At the centre of this binding site sits a small threonine, on a strand of the target, with antibody side chains gathered around it. The target is a signaling protein from Hungatella, or possibly one domain of it, and the binder is an antibody Fv. Every structure here was modelled, and every effect comes from comparing predicted interfaces, with nothing measured.

Target sequence: MIKITNQANLKFQMMSDNLQVGILKCRIDEYLSIEEMNDGFVQLSGYTAEDMEHCFKNRLSACIYEEDLSVFQSLQAGIAQGKIYATAEYRITGKDTEIRWYRLLALTQFDDTGKPSSAIGIIFNIDDGCDYIQGYLIGKPVPPDQFKR

Starting design: VH: EVQLQESGPSLVKPSQTLSLTCSVTGDSSRLIYWSWIRKFPGNKLEYMGYIHIVGTTKYHPSLKSRISITRDTSKNQYYLQLNSVTTEDTATYYCASNYLLVWGAGTTVTVSS VL: DIVLTQSPATLSVTPGDSVSLSCRASQSVKNNLHWYQQKSHESPRLLIKYATTLVSGIPSRFSGSGSGTDFTLSINSVETEDFGMYFCQQLRGGPFTFGGGTKLEIK

Computed backbone of the complex, before any changes:
Amino acid sequence: MIKITNQANLKFQMMSDNLQVGILKCRIDEYLSIEEMNDGFVQLSGYTAEDMEHCFKNRLSACIYEEDLSVFQSLQAGIAQGKIYATAEYRITGKDTEIRWYRLLALTQFDDTGKPSSAIGIIFNIDDGCDYIQGYLIGKPVPPDQFKR
Amino acid sequence: EVQLQESGPSLVKPSQTLSLTCSVTGDSSRLIYWSWIRKFPGNKLEYMGYIHIVGTTKYHPSLKSRISITRDTSKNQYYLQLNSVTTEDTATYYCASNYLLVWGAGTTVTVSS
Amino acid sequence: DIVLTQSPATLSVTPGDSVSLSCRASQSVKNNLHWYQQKSHESPRLLIKYATTLVSGIPSRFSGSGSGTDFTLSINSVETEDFGMYFCQQLRGGPFTFGGGTKLEIK
Repeated sequence: MIKITNQANLKFQMMSDNLQVGILKCRIDEYLSIEEMNDGFVQLSGYTAEDMEHCFKNRLSACIYEEDLSVFQSLQAGIAQGKIYATAEYRITGKDTEIRWYRLLALTQFDDTGKPSSAIGIIFNIDDGCDYIQGYLIGKPVPPDQFKR
Repeated sequence: EVQLQESGPSLVKPSQTLSLTCSVTGDSSRLIYWSWIRKFPGNKLEYMGYIHIVGTTKYHPSLKSRISITRDTSKNQYYLQLNSVTTEDTATYYCASNYLLVWGAGTTVTVSS
Repeated sequence: DIVLTQSPATLSVTPGDSVSLSCRASQSVKNNLHWYQQKSHESPRLLIKYATTLVSGIPSRFSGSGSGTDFTLSINSVETEDFGMYFCQQLRGGPFTFGGGTKLEIK
């Protein structure tokens, strides 16, 4: 746990410095309600914190493309069951009518009793083949299917 | 389980402003944007534009100078305003949600003296 | 504007026949193409989204194929309720555009 978390935090910093990524802190509820978000999420999705609060009740699930909701719900269930991390690919309905593909890497945070308490979400666009970004986060550049192991 | 219903005048004089209302009922919790589409005599369809849940709009370039799409979220209503109409604006007007999955019944507007 | 050309303009068939309706785009729309049915005095009804995905509640005799610029709506064993207008629509670029339609009518 601690060693994996430290390596992930270092790589998240490197990605934030060089690439546009969304970083979220979420409650582990059925919506993955957003508690904190960076400017990278605004740039990727087009949604400000005000938009998320007033239009979407801070619910990450609310901007997910309807047909991908089940993929998102499966990721949420895994986090709620205590998986160390989970990934999903889904579409977000942005402020224009274009649909863009995103990958969410969710990292489970645990309280002092070992119970899942929150999640850190890392979101990046994958329309242009951003599989290399996920490889950079985990280690050497590798095909995306190797990350799933 | 969402329903859309257009309302407004069936007859508008040339040079006046056409104003239509789209009323949304049922479970609208997954709706993110609302579009206006019109069907001309002769069955040609034209996508006029949309308003997004956050309030931003986008219009067909040919209409941009005279179209306005607005909303009242407390009433769950979405409005089309088309200024300076001519007989060429005679059409059946539809509102539709998101990726045009749900359409209203349509309302026919005739522009005539 | 991306122009969508539908052919044929009219297709006369007997119930039970299988048919294919064509939509050709003036430039690639990838898979960003929808198919609609519109019967007389009714609103358009979405049949196929994103070129190939059958909408929930639409009969399985409807199917869509193609990508890029060439798209096909197929109806396997036309039923009497299927007669009417069929439109394609692209969602790749603004302004979104519709095809001119294909009329499916009873022979």

Numbering runs sequentially along each chain. Antibody residues are labelled heavy or light, and the rest belong to the target.

That threonine is T93. In the starting model, heavy I32, heavy Y33 and heavy Y99 all leaned on it, while heavy CDR-H2 covered a neighbouring patch around Y47, C55 and K95. The light chain reached Y65, E67, T97 and I99. Each trial made one or more swaps in the best design so far, the incumbent, and was judged against it.

## Trial 1: light K49→R

The model's verdict on light K49→R was essentially unaltered binding. The lysine, a framework residue, had formed a salt bridge with E67 on a target helix. Arginine kept that bridge and added a hydrogen bond to Y65, though the pose shifted too. Either positive side chain seemed able to serve E67, and the incumbent stayed.

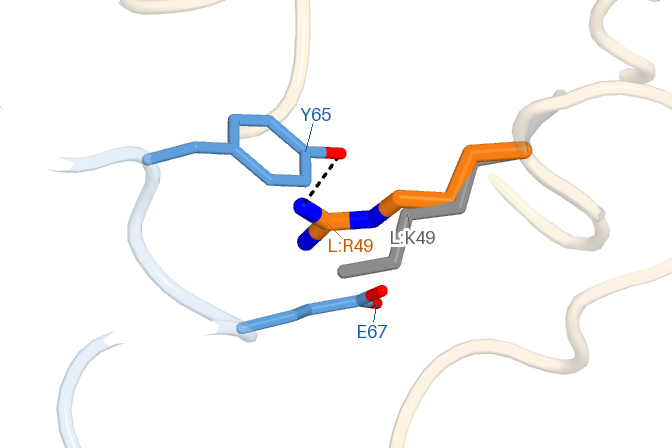
Light K49→R near Y65 and E67, with the old binder laid onto the new pose, the old side chain in gray, the new one in orange and target residues in blue. The close-ups each come from a single predicted structure, whose polar contacts are dashed; the description keeps to bonds found in a majority of the models.

## Trial 2: heavy Y50→S

Next came heavy Y50→S, which was predicted to hurt binding badly. In CDR-H2, the tyrosine had rested against D96 and T97, where a target loop runs into a strand. With serine, the model could not place the antibody reliably, so there were no new contacts to read. Such a short side chain probably could not replace the ring's broad surface. Tyrosine stayed.

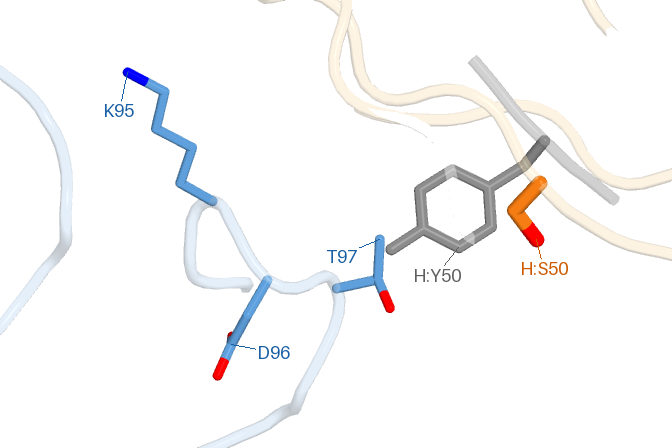
Heavy Y50→S, shown with K95, D96 and T97.

## Trial 3: heavy V54→E

With heavy V54→E applied, predicted binding was reduced. This CDR-H2 valine had nestled among Y47, D51, C55 and K95. Glutamate held on to K95 alone and brought its negative charge close to D51. A nearby lysine can make an acid look attractive, but repulsion and lost packing likely outweighed any benefit, and the swap was dropped.

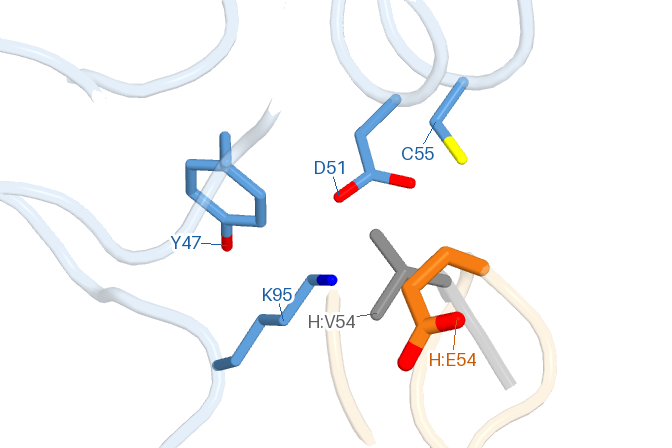
Heavy V54→E among Y47, D51, C55 and K95.

## Trial 4: heavy Y33→N

The heavy Y33→N variant appeared, in the model, to bind less strongly than the incumbent. The CDR-H1 tyrosine had lain across T93 and T97, whereas asparagine made no lasting contact. Heavy Y99 also lost its packing with Y65 and its hydrogen bond to T93.

New links formed, from heavy Y99 to the G94 backbone and from light R92 to E98, but apparently could not make up for the missing ring. The incumbent held.

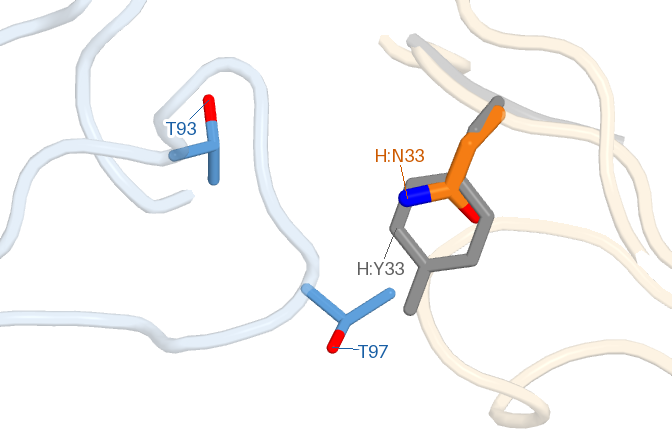
Heavy Y33→N beside T93 and T97.

## Trial 5: heavy I32→S

Heavy I32→S was a large loss for predicted binding. The isoleucine, also in CDR-H1, had bridged F56 on a helix and T93 on a strand. The serine variant yielded no trustworthy model of the complex. A small polar group is a poor partner for a phenylalanine ring, so the likely cause was the loss of a hydrophobic anchor. The swap was discarded.

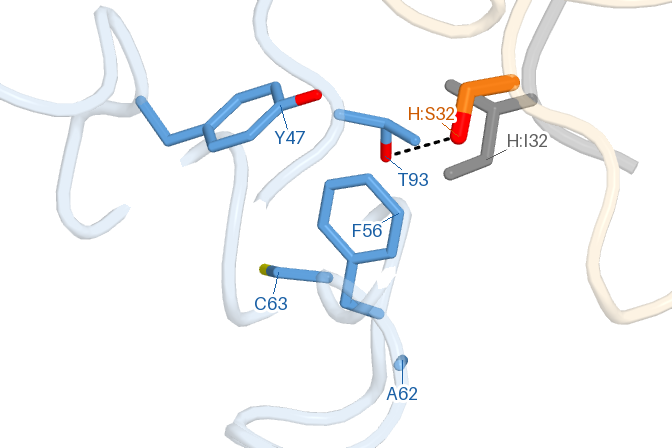
Heavy I32→S, with F56, C63 and T93 among the surrounding target residues.

## Trial 6: heavy I32→F + light T52→S

For heavy I32→F + light T52→S, the model returned much the same binding. Phenylalanine preserved the contacts with F56 and T93 and also reached C63. Light position 52, in CDR-L2, stayed clear of the target with either side chain. Elsewhere, light R92 gained a salt bridge with E98, while heavy Y99 lost its hydrogen bond to T93.

The spot beside F56 seemed to accept a larger hydrophobic group in this setting, but neither swap was carried forward.

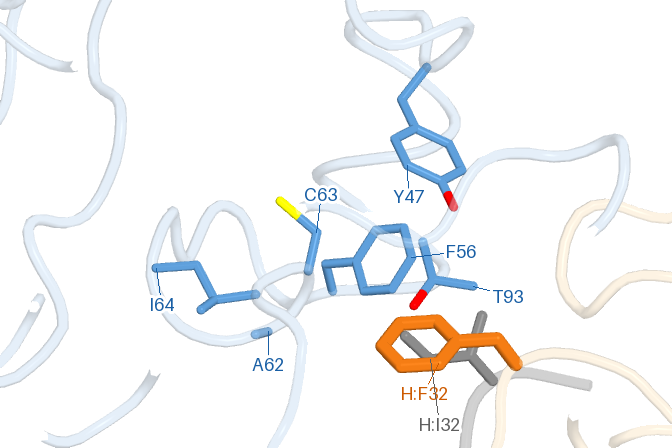
Heavy I32→F, shown with target residues including F56, C63 and T93.

## Trial 7: light Y50→L + light L91→F

Now consider light Y50→L + light L91→F, a pair predicted to help binding. Light Y50, in CDR-L2, had touched Y65 and I99. Its leucine replacement kept Y65 and met the target's R91. In CDR-L3, light L91 had made no stable contact, but phenylalanine there reached I99. Heavy R30 also picked up A62, heavy I32 picked up C63, and light R92 paired with E98.

In effect, the job of covering I99 passed from one loop to another, perhaps with a better fit. The swaps came together, so neither can claim the gain alone. Both entered the new incumbent.

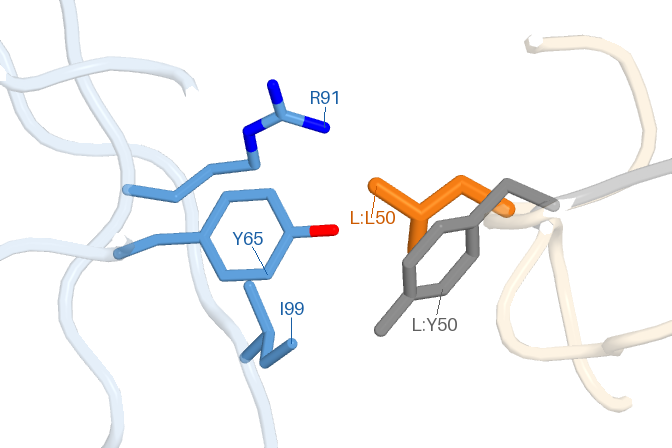
Light Y50→L near Y65, R91 and I99.

## Trial 8: heavy I32→F + light F91→L

With heavy I32→F + light F91→L in place, computed binding fell sharply. Heavy I32 had been touching F56, C63 and T93, and light F91 had covered I99. After the swaps, the model found no dependable arrangement.

Heavy F32 had been tolerated earlier, which casts suspicion on the light swap: with light Y50 already gone, neither ring remained to cover I99. But the background had changed and the swaps were not separated, so blame is uncertain. Both were dropped.

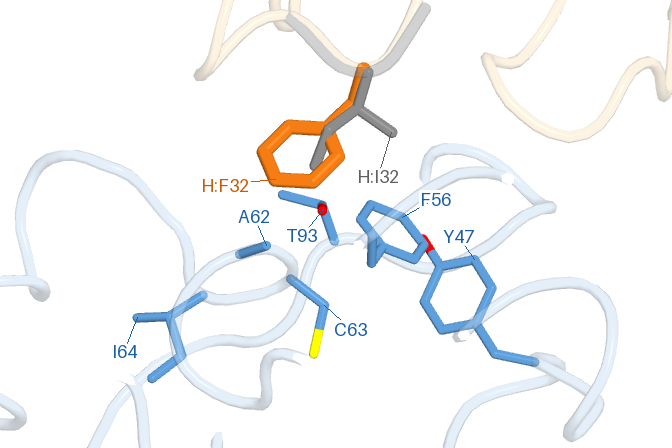
Heavy I32→F in the updated design, with F56, C63 and T93 among the target residues drawn.

## Trial 9: light N32→Y

The light N32→Y variant was predicted to bind more strongly than the incumbent. This CDR-L1 asparagine had only grazed E98 and I99. Tyrosine settled against I99, joining light F91 there. An aromatic face plausibly covers that branched hydrocarbon better than a short amide can. The variant became the incumbent.

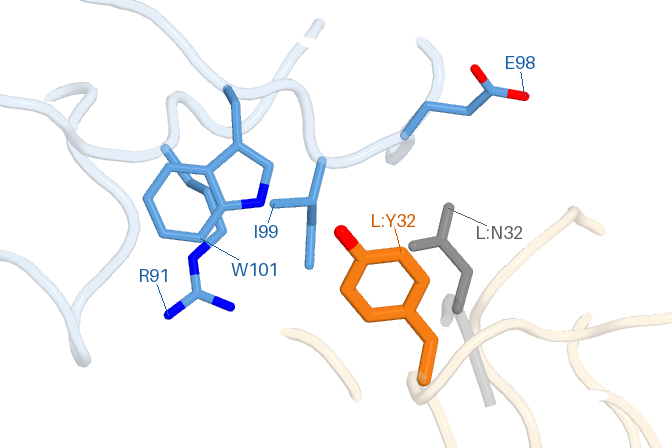
Light N32→Y near R91, E98, I99 and W101.

## Trial 10: heavy Y33→F

Heavy Y33→F was a gain for modelled binding. Phenylalanine lay against T93 and T97 just as tyrosine had, and light F96 lost its contact with T97, so the contacts alone do not explain the improvement. Taken with the asparagine result, it suggests that the ring was the useful part. The hydroxyl, which had no hydrogen bond to the target, may have been slightly costly to bury. The swap was kept.

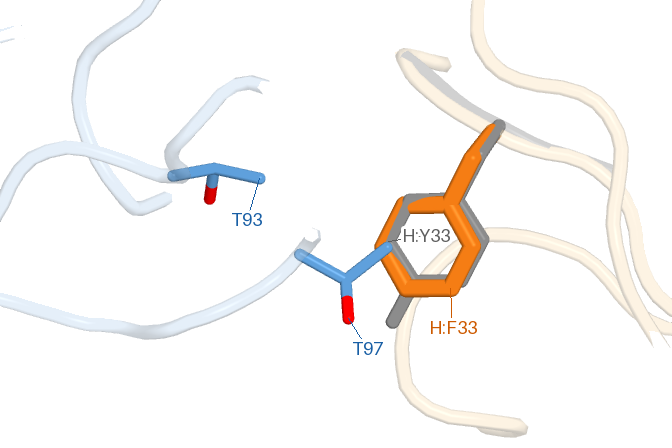
Heavy Y33→F against T93 and T97.

## Trial 11: light G93→A

The prediction for light G93→A was binding little different from before. The CDR-L3 glycine had just brushed E98, and alanine made no consistent contact. At this edge of the interface, an added methyl group seemed to have nothing to do. Glycine stayed.

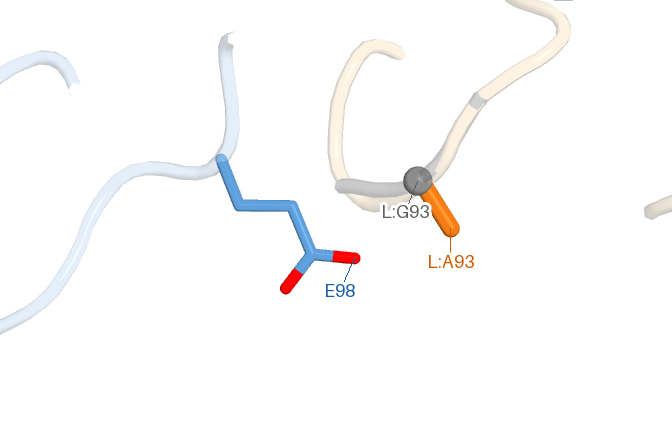
Light G93→A near E98.

## Trial 12: light F91→W

Then came light F91→W, which the model expected to hurt binding severely. Phenylalanine had rested on I99, and tryptophan touched both I99 and Y65. Those contacts do not account for the drop. One possibility is that the larger double ring fitted poorly among its neighbours, since touching more of the target need not mean fitting it better. Phenylalanine was retained.

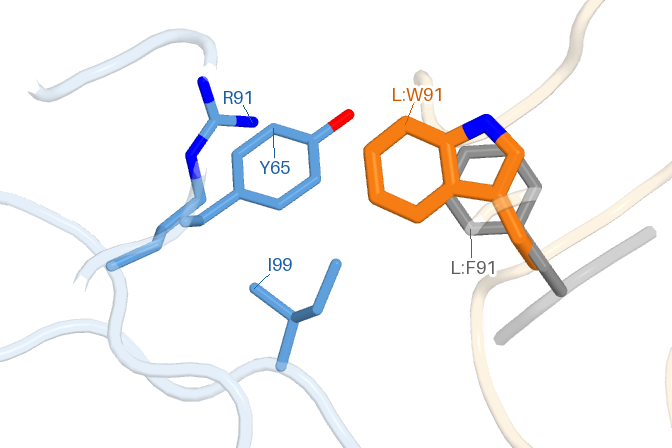
Light F91→W near Y65, R91 and I99.

## Trial 13: light Y32→R

With light Y32→R applied, binding was predicted to weaken. Arginine still lay against I99, as tyrosine had, and added a hydrogen bond to its backbone. However, heavy R30 lost A62, and light L50 lost a contact it had acquired with E67. A flexible, charged side chain was probably a poorer cover for I99 than a ring, even with the extra bond. Tyrosine stayed.

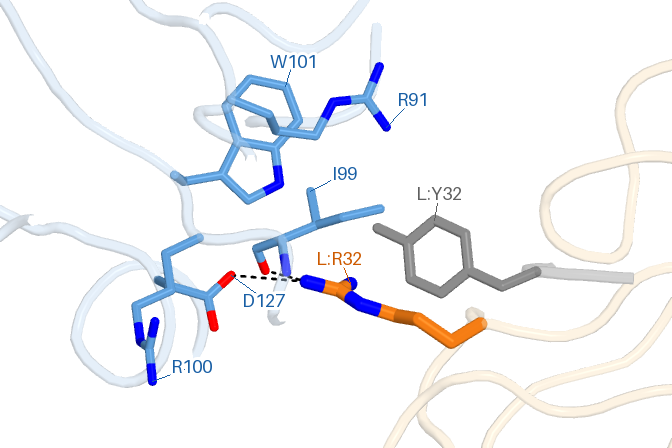
Light Y32→R, with R91, I99 and W101 among the nearby target residues.

## Trial 14: light G93→L

In the model, the light G93→L variant bound about as strongly as the incumbent. Leucine only skimmed E98, much as glycine had. The salt bridge between light R92 and E98 disappeared without an evident penalty, suggesting that it contributed little. The swap was not kept.

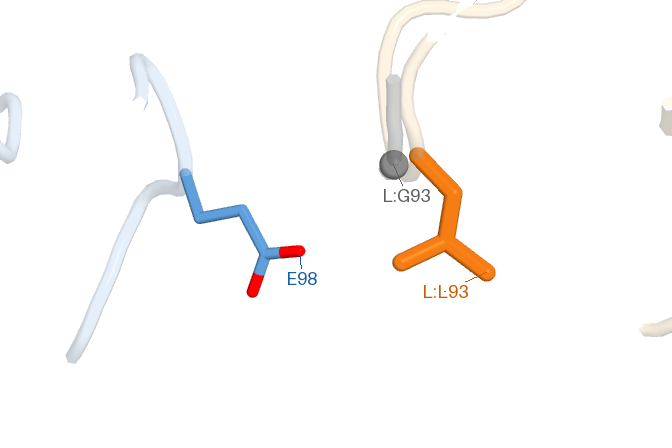
Light G93→L beside E98.

## The resulting design

The best design was the one from trial 10, carrying heavy Y33→F + light N32→Y + light Y50→L + light L91→F. Its interface was confidently modelled, and its predicted binding was far better than the starting design's.

Final design: VH: EVQLQESGPSLVKPSQTLSLTCSVTGDSSRLIFWSWIRKFPGNKLEYMGYIHIVGTTKYHPSLKSRISITRDTSKNQYYLQLNSVTTEDTATYYCASNYLLVWGAGTTVTVSS VL: DIVLTQSPATLSVTPGDSVSLSCRASQSVKNYLHWYQQKSHESPRLLIKLATTLVSGIPSRFSGSGSGTDFTLSINSVETEDFGMYFCQQFRGGPFTFGGGTKLEIK

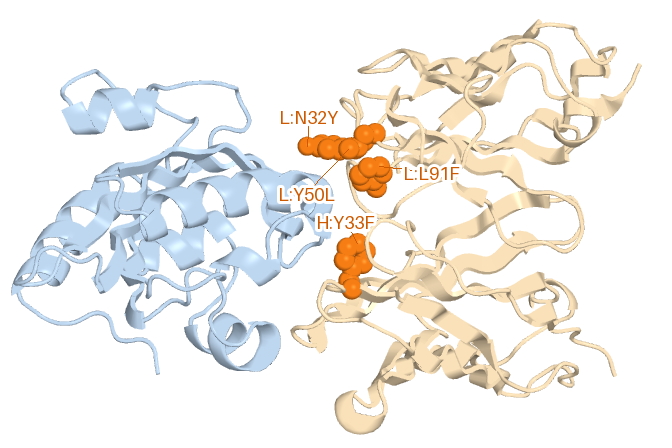
The whole final complex, with the target in pale blue, the binder in pale orange and side chains that differ from the start as orange spheres.

## What this target wants

The predictions favor hydrophobic and aromatic cover along the stretch from T93 to I99. On the heavy chain, that means a substantial hydrophobic residue at 32 against F56 and T93, a ring at 33 over T93 and T97, preferably phenylalanine, and tyrosine at 50 against T97. On the light chain, they favor tyrosine at 32 and phenylalanine at 91 around I99, the latter paired with leucine at light 50 beside Y65.

Heavy R30, heavy H52 and heavy Y99 supplied hydrogen bonds, and heavy I53 rested on C55 and F56, but none was varied, so their preferences remain untested. Lysine or arginine suited light 49 opposite E67, and light 93 made little difference.

The predictions argue against small polar residues at heavy 32, 33 and 50, an acid at heavy 54 near D51, tryptophan at light 91 and arginine at light 32. Across these trials, they favored a well-fitted nonpolar surface over an extra hydrogen bond or salt bridge.